# Design review: an antibody Fv against Candida albicans cyclin-4

The starting design was an antibody Fv modelled against a patch of helices and loop on the cyclin N-terminal domain of Candida albicans G2/mitotic-specific cyclin-4.

Target sequence: EIFNYLHELENKFTPDPNYMDFQDDLKWEMRAVLIDWVVQVHARFNLFSETLYLTVNYIDRFLSKRRVSLSRFQLVGAVALFIAAKYEEINCPTVQEIAYMADNAYSIDEFLKAERFMIDVLEFDL

Starting design: VH: QVQLQESGPGLVKPSQTLSLTCSFSGFGASIRTSNVGWIRQPSGKGLEWLAYISAFLTIRYNPSLKSRLTISKDTSKNQVSLKITSVTAADTAVYFCARADFRVFDYWGQGTLVTVSS VL: DIQMTQSTSSLSASVGDRVTITCRASQRINKRLAWYQQKPGKAVKLLIYYASSLQSGVPSRFSGSGSGTDYTLTISSLQQEDFATYFCQQYEEFPLTFGQGTKLEIK

Predicted starting complex, target first:
């Protein structure tokens, strides 16, 4: 019984392996582009490896649950990194620093609203 | 191998709109996943960055040309275009398109000369 | 805006020489600097990115160094095919800006 409960928890936090089939504007090749960008931002701020793993997990879990336009796709990556860094890092990058790495394509207000939305979608127990 | 080729009018009269096209071809060449920039070089002078469009459709323009520039992608034709309005002789240059990896231009076209003359 | 300065517009050198080309930024650019080679009739070629990382397919005689505002491109043993114009470019922030170029000529 406990093994069934643990398995159910794993499934709840495991991304849908085929989630791109349901995305209107995204393909697997765009995920590779986003992850490459996230790796560059991660290196820029000299973050822990754990932060990168969490970021990728958050991106995949979010995209499994919500459709995202290509123009907002980078915001998903940026917000996932920000959330992961706040959990794992002593010296988290500021929202301004992360927005700069996204070419200021999103306002600080859009960023913070998207953060609250992602926290809700991923059902984080903060 | 990614290949880029610029196409343009050659000669444009002052005050007209200059339209340029960058065609992507070759194995793995997709504008959908690519960042693309436009750079120009007046004869005997240095390189000037004009415009950038990311794989995520974020657009940036050189502020020295203000609002005269428009960059866009046409994924059905695997092309990127650049328009420059109200041209003058100062816009006479060789125009390059280039693919970027995080704002670094790793593959360039051969360039196309545009002359602005009455 | 970040201005990039290549104070030397032209250099003369002989095959086999060690050549150093300099580039200075108007503010710190955190090693976000690229070097390009331009020859007449040829596509512009990326040589170096992130100040010191060698682009795939570029000969190992090319190297880059620098930090903060001061950057250099070095050719350790100049070859005949290396006579060209060299540009630096910063990519720390938009607008992306290039140095004026340094033409390397045969002596």
């Amino acid at each position: 019984e406990i093994f069934n409960y643990l398995h159910e928890l794993e499934n709840k936090f495991t991304p849908d392996p085929n989630y791109m089939d349901f995305q209107d504007d995204l393909k697997w090749e765009m995920r590779a582009v986003l992850i490459d960008w996230v790796v560059q931002v991660h290196a820029r701020f000299n973050l822990f490896s754990e932060t990168l793993y969490l970021t990728v997990n958050y991106i995949d879990r979010f995209l499994s649950k919500r459709r995202v336009s290509l123009s907002r796709f980078q915001l998903v990556g940026a917000v996932a990194l920000f959330i992961a860094a706040k959990y794992e890092e002593i010296n988290c990058p500021t929202v301004q620093e992360i927005a700069y790495m996204a070419d200021n394509a999103y306002s600080i207000d859009e960023f913070l609203k998207a953060e609250r939305f992602m926290i809700d979608v991923l059902e984080f127990d903060l | 191998q990614v290949q880029l080729q610029e196409s343009g009018p050659g000669l444009v009269k002052p005050s007209q709109t200059l339209s340029l096209t960058c065609s992507f071809s070759g194995f793995g060449a997709s504008i959908r996943t690519s960042n693309v920039g436009w750079i120009r070089q007046p004869s005997g002078k240095g390189l000037e960055w004009l415009a950038y469009i990311s794989a995520f459709l974020t657009i940036r323009y050189n502020p020295s040309l203000k609002s005269r520039l428009t960059i866009s992608k046409d994924t059905s034709k695997n092309q990127v275009s650049l328009k420059i309005t109200s041209v003058t002789a100062a816009d006479t240059a060789v125009y390059f398109c280039a693919r970027a990896d995080f704002r670094v231009f790793d593959y360039w076209g051969q360039g196309t000369l545009v002359t602005v003359s009455s | 805006d970040i201005q990039m300065t290549q104070s030397t517009s032209s250099l003369s050198a002989s095959v086999g020489d060690r050549v150093t080309i300099t580039c200075r930024a108007s503010q710190r650019i955190n090693k976000r600097l690229a070097w390009y080679q331009q020859k007449p009739g040829k596509a512009v070629k990326l040589l170096i990115y992130y100040a010191s990382s060698l682009q795939s397919g570029v000969p190992s005689r090319f190297s880059g160094s620098g930090s903060g505002t001061d950057y250099t491109l070095t050719i350790s043993s100049l070859q005949q095919e290396d006579f060209a114009t060299y540009f630096c470019q910063q990519y720390e922030e938009f607008p992306l800006t290039f140095g004026q170029g340094t033409k390397l000529e045969i002596k």

Binder residues carry H: (heavy chain) or L: (light chain), and target residues have no prefix. Numbering is sequential along each chain and follows no antibody scheme. All structures and binding outcomes were computed rather than measured.

H:Phe56 of CDR-H2 sat among Met30, Val33, Leu34, Phe73 and Gln74, with CDR-H1 alongside. In CDR-H3, H:Phe102 lay against Met101 and H:Arg103 formed a salt bridge with Asp103. The light chain reached Tyr100 and Asp103.

## 1. H:L57G + L:E93Q

H:Leu57 in CDR-H2 rested on Leu70, while L:Glu93 in CDR-L3 had no consistent partner. With both mutations, predicted association was slightly disfavored relative to the starting design, which remained the incumbent, or best so far. Neither new residue engaged the target, though L:Tyr91 gained a backbone hydrogen bond to Tyr100. Losing the Leu70 contact may explain the cost.

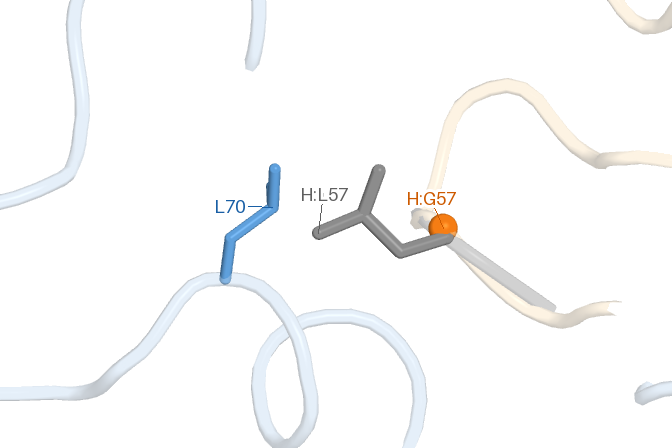
H:L57G near Leu70, with the old side chain gray, the new one orange and target residues blue. Dashes in these pictures mark polar contacts in a single prediction; a bond that most other predictions lack is treated as absent in the text.

## 2. H:R32S + H:R60H + L:R32N

H:Arg32 in CDR-H1 leaned on Met30, H:Arg60 in CDR-H2 hydrogen-bonded to the backbone of Asp103 and Asn104, and L:Arg32 in CDR-L1 lay near Arg44. Per the model, replacing all three probably boosted affinity, and this became the incumbent.

H:Ser32 hydrogen-bonded to Glu29, L:Asn32 to Arg44 and H:Asp101 to Gln40, while H:His60 kept the Asp103 backbone bond. Relief of charge repulsion at Arg44 was a plausible contributor, but no mutation was tested alone.

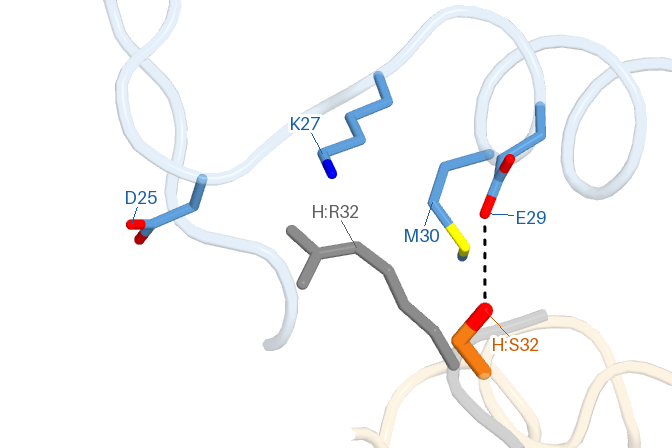
H:R32S with Asp25, Lys27, Glu29 and Met30.

## 3. H:F56L + H:F102V + L:N32W

H:Phe56 occupied the patch around Leu34 and Phe73, H:Phe102 touched Met101, and L:Asn32 bonded to Arg44. The variant was predicted to perform far worse than the incumbent. It could not be placed reliably on the target. Shrinking two hydrophobic side chains while enlarging a polar one may have spoiled the fit.

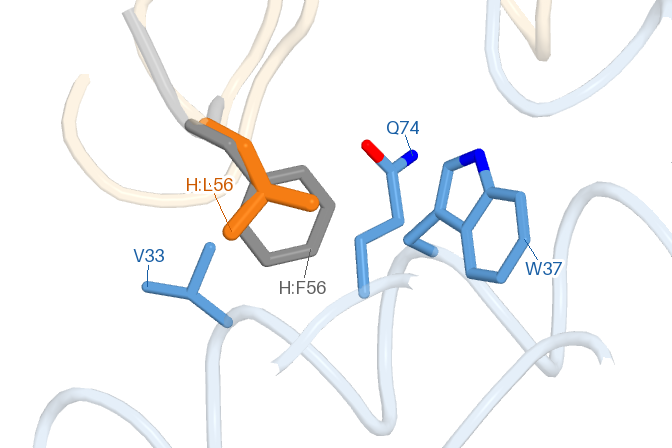
H:F56L with Val33, Trp37 and Gln74, the old binder overlaid on the new pose.

## 4. H:T33W

H:Thr33 in CDR-H1 lay against Glu29 and Val33. With tryptophan there, computed association was strongly disfavored relative to the incumbent. The ring touched the same residues, but the H:Ser32–Glu29 and L:Asn32–Arg44 hydrogen bonds disappeared, and H:Phe56 traded Met30 for Trp37. The site probably lacked room for such bulk.

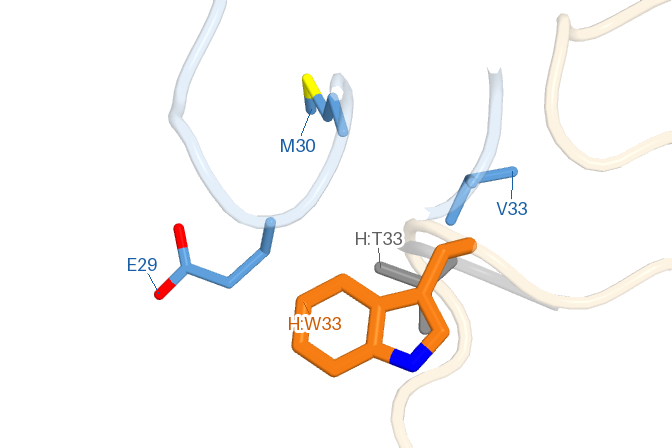
H:T33W with Glu29, Met30 and Val33.

## 5. L:E93Y

L:Glu93 only grazed Tyr100. Per the model, tyrosine probably did not alter affinity, and the incumbent stayed. L:Tyr93 found no lasting contact, suggesting a peripheral position. Gains elsewhere, including a hydrogen bond from H:Tyr52 to Asp103, brought no net benefit.

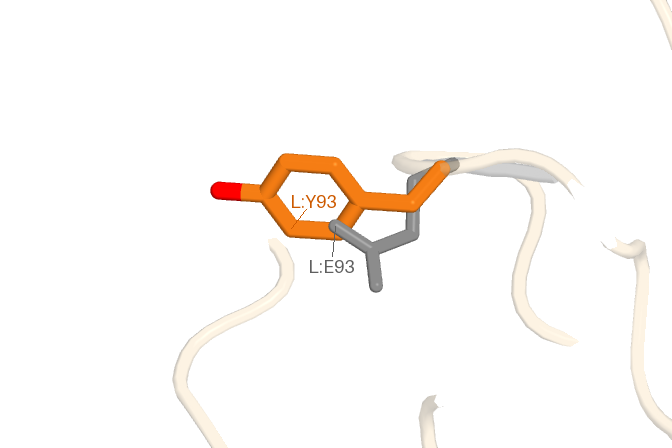
L:E93Y, with no target residue close enough to draw.

## 6. H:S32V + H:R103Y

H:Ser32 hydrogen-bonded to Glu29. H:Arg103 lay against Tyr100, hydrogen-bonded to it and paired with Asp103. In the prediction, the variant performed far worse than the incumbent. No dependable pose emerged. Removing the arginine's charge and bonds was a likely cause, though the valine could have contributed.

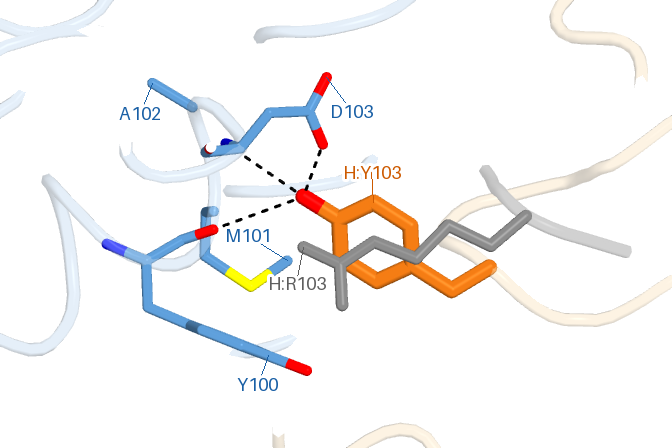
H:R103Y with Tyr100, Met101, Ala102 and Asp103.

## 7. H:A55S

H:Ala55 in CDR-H2 brushed Met30, Val33 and Leu70. For the serine variant, modelled association was disfavored relative to the incumbent. Serine still skimmed Met30 and Val33, but the H:Asp101–Gln40 bond and H:Phe102–Met101 contact were lost. A hydroxyl may have been poorly suited to these nonpolar surroundings.

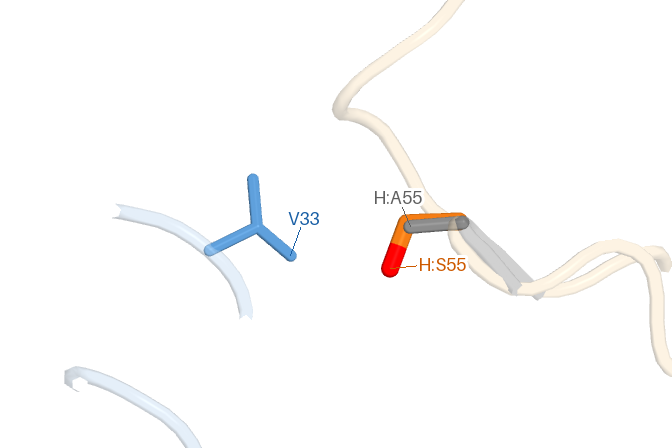
H:A55S beside Val33.

## 8. H:T58F + L:E92Q

H:Thr58 in CDR-H2 rested on Ala105, and L:Glu92 in CDR-L3 made a backbone hydrogen bond to Tyr100. The model indicated that the pair probably lowered affinity. H:Phe58 reached Tyr106 as well as Ala105, but L:Gln92 lost the bond and CDR-H1 lost its Glu29 contacts. Those losses apparently outweighed the added packing.

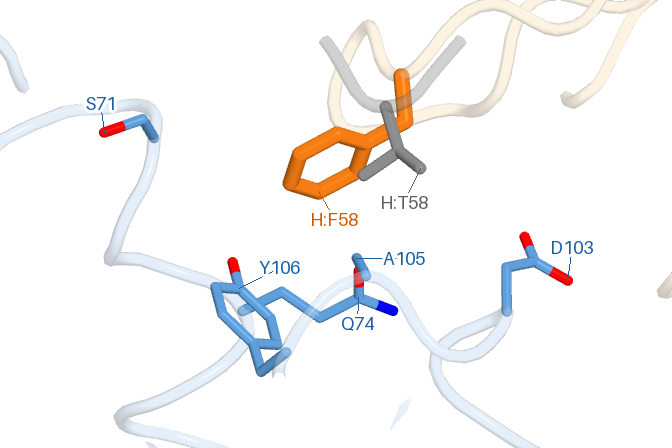
H:T58F with Ser71, Gln74, Asp103, Ala105 and Tyr106.

## 9. L:Y91V

L:Tyr91 in CDR-L3 made only glancing contact with Tyr100. The valine variant was predicted to perform better than the incumbent and replaced it.

L:Val91 formed a backbone hydrogen bond to Tyr100, H:Tyr52 engaged Asp103, and H:Phe56 exchanged Met30 for Trp37, while CDR-H1 released Glu29. Tyrosine had made the same backbone bond in trial 1, so the smaller side chain more likely helped by letting the Fv settle differently.

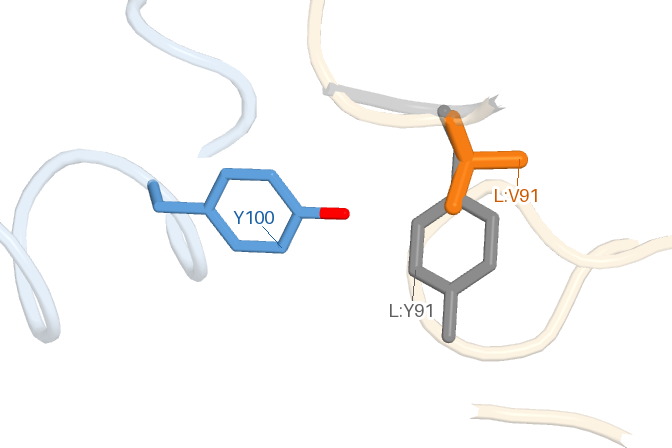
L:Y91V beside Tyr100, the old binder overlaid on the new pose.

## 10. H:F56S + H:T58W + H:F102V

H:Phe56 now contacted Val33, Leu34, Trp37, Phe73 and Gln74, H:Thr58 touched Ala105, and H:Phe102 lay among Trp37, Gln40, Val41, Arg44 and Met101. With these mutations, predicted association was heavily disfavored relative to the incumbent. The model found no trustworthy placement. A small polar serine in the hydrophobic patch was one plausible cause, inseparable from the other two changes.

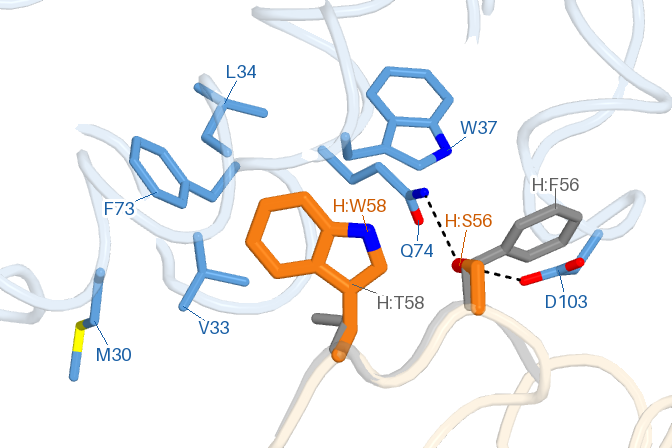
H:F56S + H:T58W with Val33, Leu34, Trp37, Phe73 and Asp103, the old binder overlaid on the new pose.

## 11. L:F94R

L:Phe94 in CDR-L3 lightly touched Asp103. Per the model, arginine probably left affinity unchanged, and it was not kept. It formed a salt bridge with Asp103, but the pose shifted and H:Tyr52 lost its hold on that residue. One interaction seemingly replaced another.

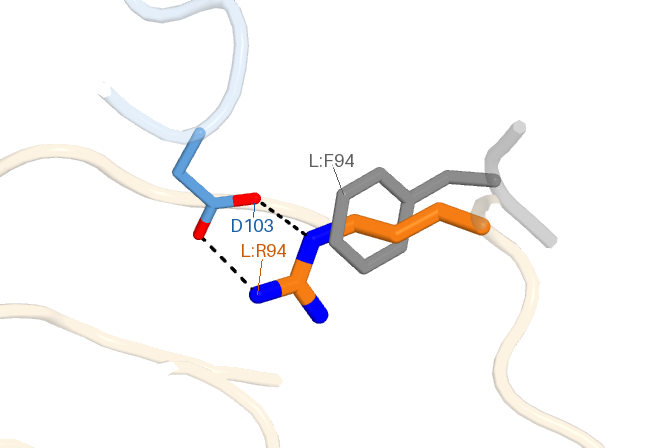
L:F94R beside Asp103.

## 12. H:F56Y + L:V91Y

H:Phe56 sat in its hydrophobic patch, and L:Val91 bonded through its backbone to Tyr100. The double tyrosine variant was computed to perform slightly worse than the incumbent. The backbone bond survived, but H:Tyr56 left Val33 and Trp37 for Met30, and H:Tyr52 disengaged from Asp103. Undoing trial 9 could have sufficed, so the effect of H:Tyr56 remained uncertain.

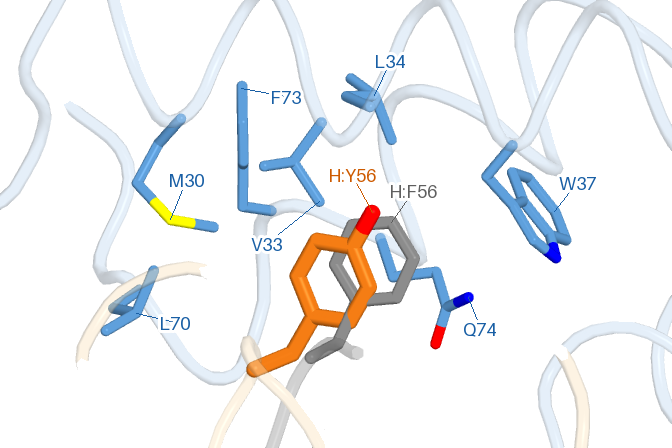
H:F56Y with Met30, Val33, Leu34, Trp37, Leu70, Phe73 and Gln74.

## 13. H:Y52E

H:Tyr52 in CDR-H2 lay against Asp103 and hydrogen-bonded to it. With glutamate, predicted association was disfavored relative to the incumbent. Both interactions vanished, as did the H:Thr58–Ala105 contact. The new carboxylate sat near Asp103 and probably repelled it.

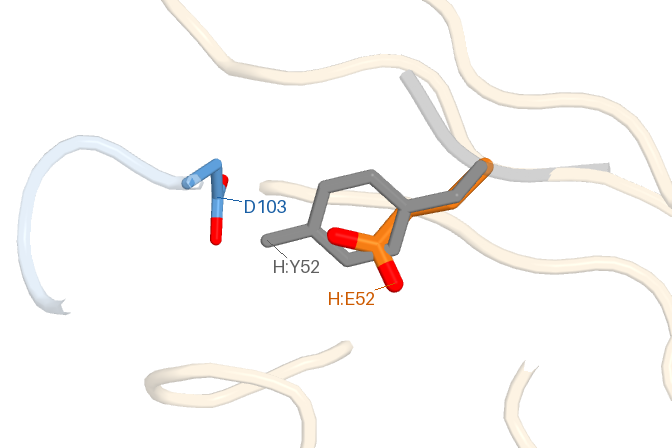
H:Y52E beside Asp103.

## 14. H:V36M + H:D101E + H:F102R

H:Val36 in CDR-H1 had no regular target contact. In CDR-H3, H:Asp101 skimmed Gln40 and Arg44, and H:Phe102 covered the surface around Trp37 and Met101. The model suggested essentially unchanged affinity, so the incumbent stayed.

The pose shifted, with H:Met36 still uninvolved. H:Glu101 and H:Arg102 both hydrogen-bonded to Gln40, perhaps offsetting the lost aromatic packing and the glutamate's closeness to the like-charged Asp36.

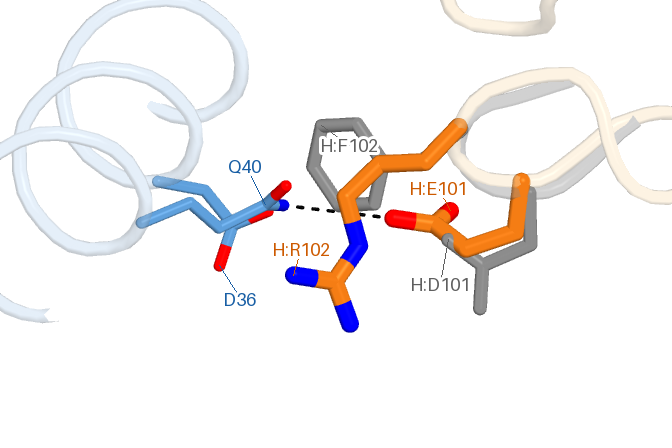
H:D101E + H:F102R with Asp36 and Gln40, the old binder overlaid on the new pose.

## 15. H:S54N + H:F56L + H:R103M

H:Ser54 in CDR-H2 grazed Asp103, H:Phe56 filled its patch, and H:Arg103 held Tyr100 and Asp103. The variant was expected to perform worse than the incumbent.

H:Leu56 kept the phenylalanine's partners, and H:Asn54 hydrogen-bonded to Gln74 and Asp103, while H:Tyr52 lost Asp103. H:Met103 retained only packing against Tyr100. The missing salt bridge may have mattered, but its share could not be isolated.

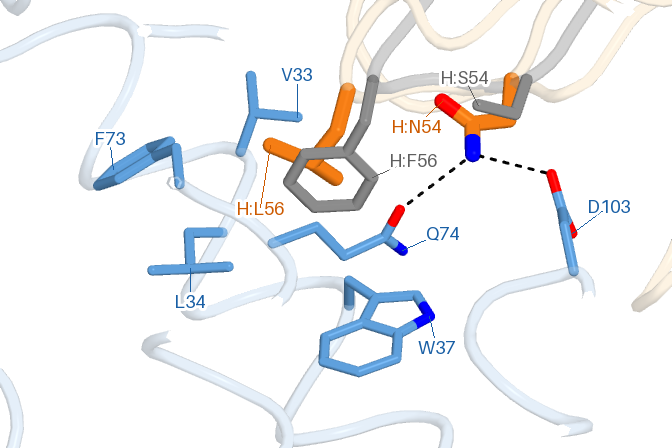
H:S54N + H:F56L with Val33, Leu34, Trp37, Phe73, Gln74 and Asp103.

## 16. H:F102R

H:Phe102 contacted Trp37, Gln40, Val41, Arg44 and Met101. With arginine alone, computed association was on par with the incumbent, which was retained. H:Arg102 rested only on Gln40, and the shifted pose restored contacts with Glu29, Met30 and Leu70 elsewhere. That rearrangement may have compensated for losing the ring.

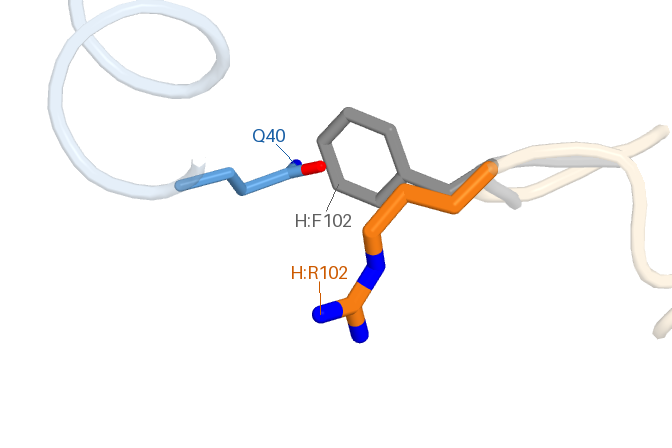
H:F102R beside Gln40, the old binder overlaid on the new pose.

## 17. H:T33R + H:R103A + L:E92F

H:Thr33 touched Val33, H:Arg103 engaged Tyr100 and Asp103, and L:Glu92 brushed Tyr100. Per the model, the combination probably lowered affinity sharply. No reliable pose was obtained. Both bulk at H:33 and removal of H:Arg103 were plausible causes, given earlier trials.

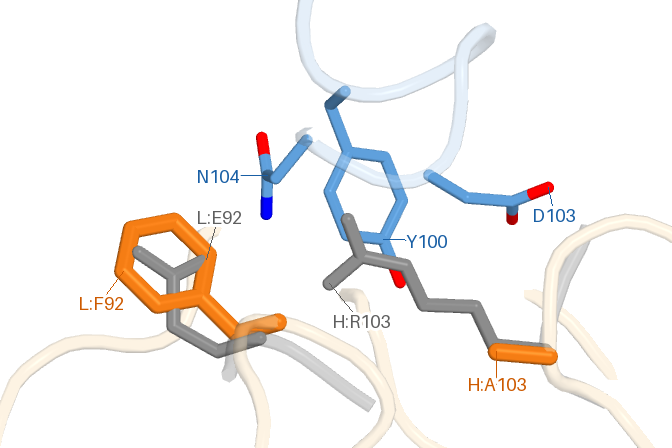
H:R103A + L:E92F with Tyr100, Asp103 and Asn104.

## 18. H:S54Q

H:Ser54 made marginal contact with Asp103. The glutamine variant was predicted to perform worse than the incumbent. Yet it hydrogen-bonded to Gln74 and Asp103, and CDR-H1 regained Glu29, while H:Phe56 swapped Trp37 for Met30. The contacts did not clearly explain the decline.

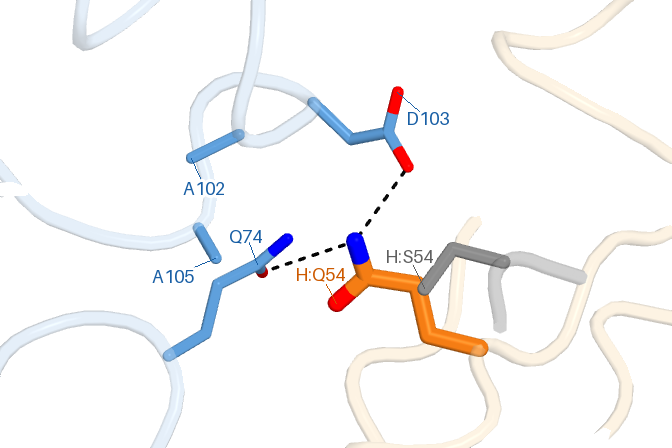
H:S54Q with Gln74, Ala102, Asp103 and Ala105.

## 19. H:G28S + H:T33S

In CDR-H1, H:Gly28 had no stable target contact and H:Thr33 rested on Val33. With two serines, modelled association was slightly favored over the incumbent, and both were kept. H:Ser28 remained uninvolved and H:Ser33 still touched Val33, so the contacts left the small gain unexplained.

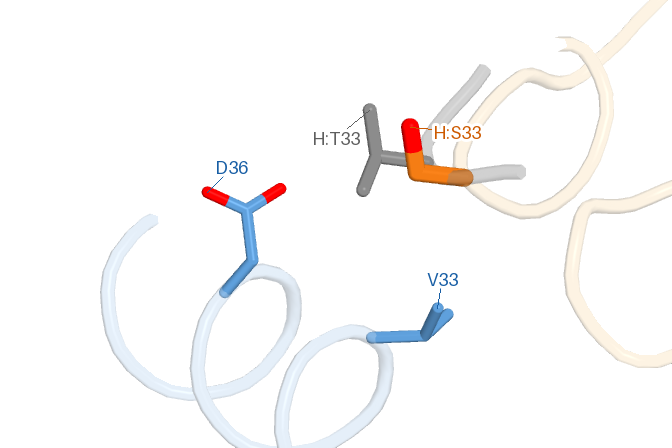
H:T33S with Val33 and Asp36.

## The final design

The best design came from trial 19 and carried H:G28S + H:R32S + H:T33S + H:R60H + L:R32N + L:Y91V. Its predicted binding was far better than that of the starting design, and its interface was modelled with confidence.

Final sequence: VH: QVQLQESGPGLVKPSQTLSLTCSFSGFSASISSSNVGWIRQPSGKGLEWLAYISAFLTIHYNPSLKSRLTISKDTSKNQVSLKITSVTAADTAVYFCARADFRVFDYWGQGTLVTVSS VL: DIQMTQSTSSLSASVGDRVTITCRASQRINKNLAWYQQKPGKAVKLLIYYASSLQSGVPSRFSGSGSGTDYTLTISSLQQEDFATYFCQQVEEFPLTFGQGTKLEIK

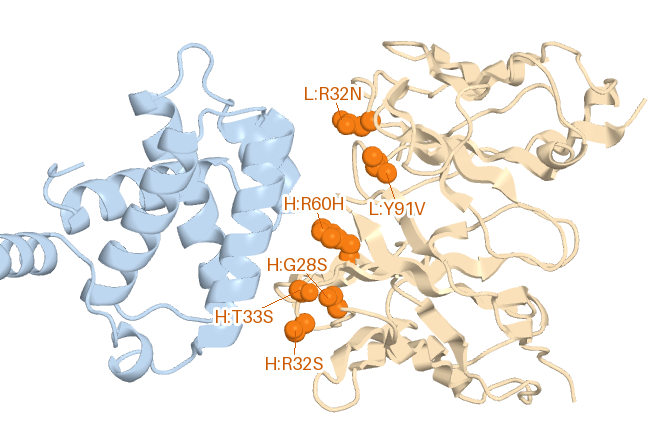
The whole final complex, with the target pale blue, the binder pale orange and side chains that differ from the start as orange spheres.

## What this target wants from a binder

The predictions favored a hydrophobic side chain at H:56, against Val33, Leu34, Trp37, Phe73 and Gln74. Phenylalanine was retained, although its replacements were tested only in combination. H:Phe102 covered Trp37, Gln40, Val41 and Met101, but arginine served about equally well in a shifted pose.

Around Tyr100 and Asp103, they favored a positive charge and hydrogen-bonding groups. H:Arg103 engaged both residues, and every variant lacking it fell behind, always with other mutations present. H:Tyr52 and H:His60 also bonded to Asp103, with H:Thr58 on nearby Ala105. Tyr100 was held by the backbone of the compact L:Val91 and by the neutral L:Asn32, which had earlier bonded to Arg44.

Small residues were preferred at H:33, H:54 and H:55, with alanine ahead of serine at H:55. The predictions argued against bulk at H:33, an acid at H:52 and, less certainly, a positive charge at L:32 near Arg44. Extra bonds to Asp103 from H:54 or L:94 brought no predicted gain, so a new contact was best judged together with what changed across the rest of the interface.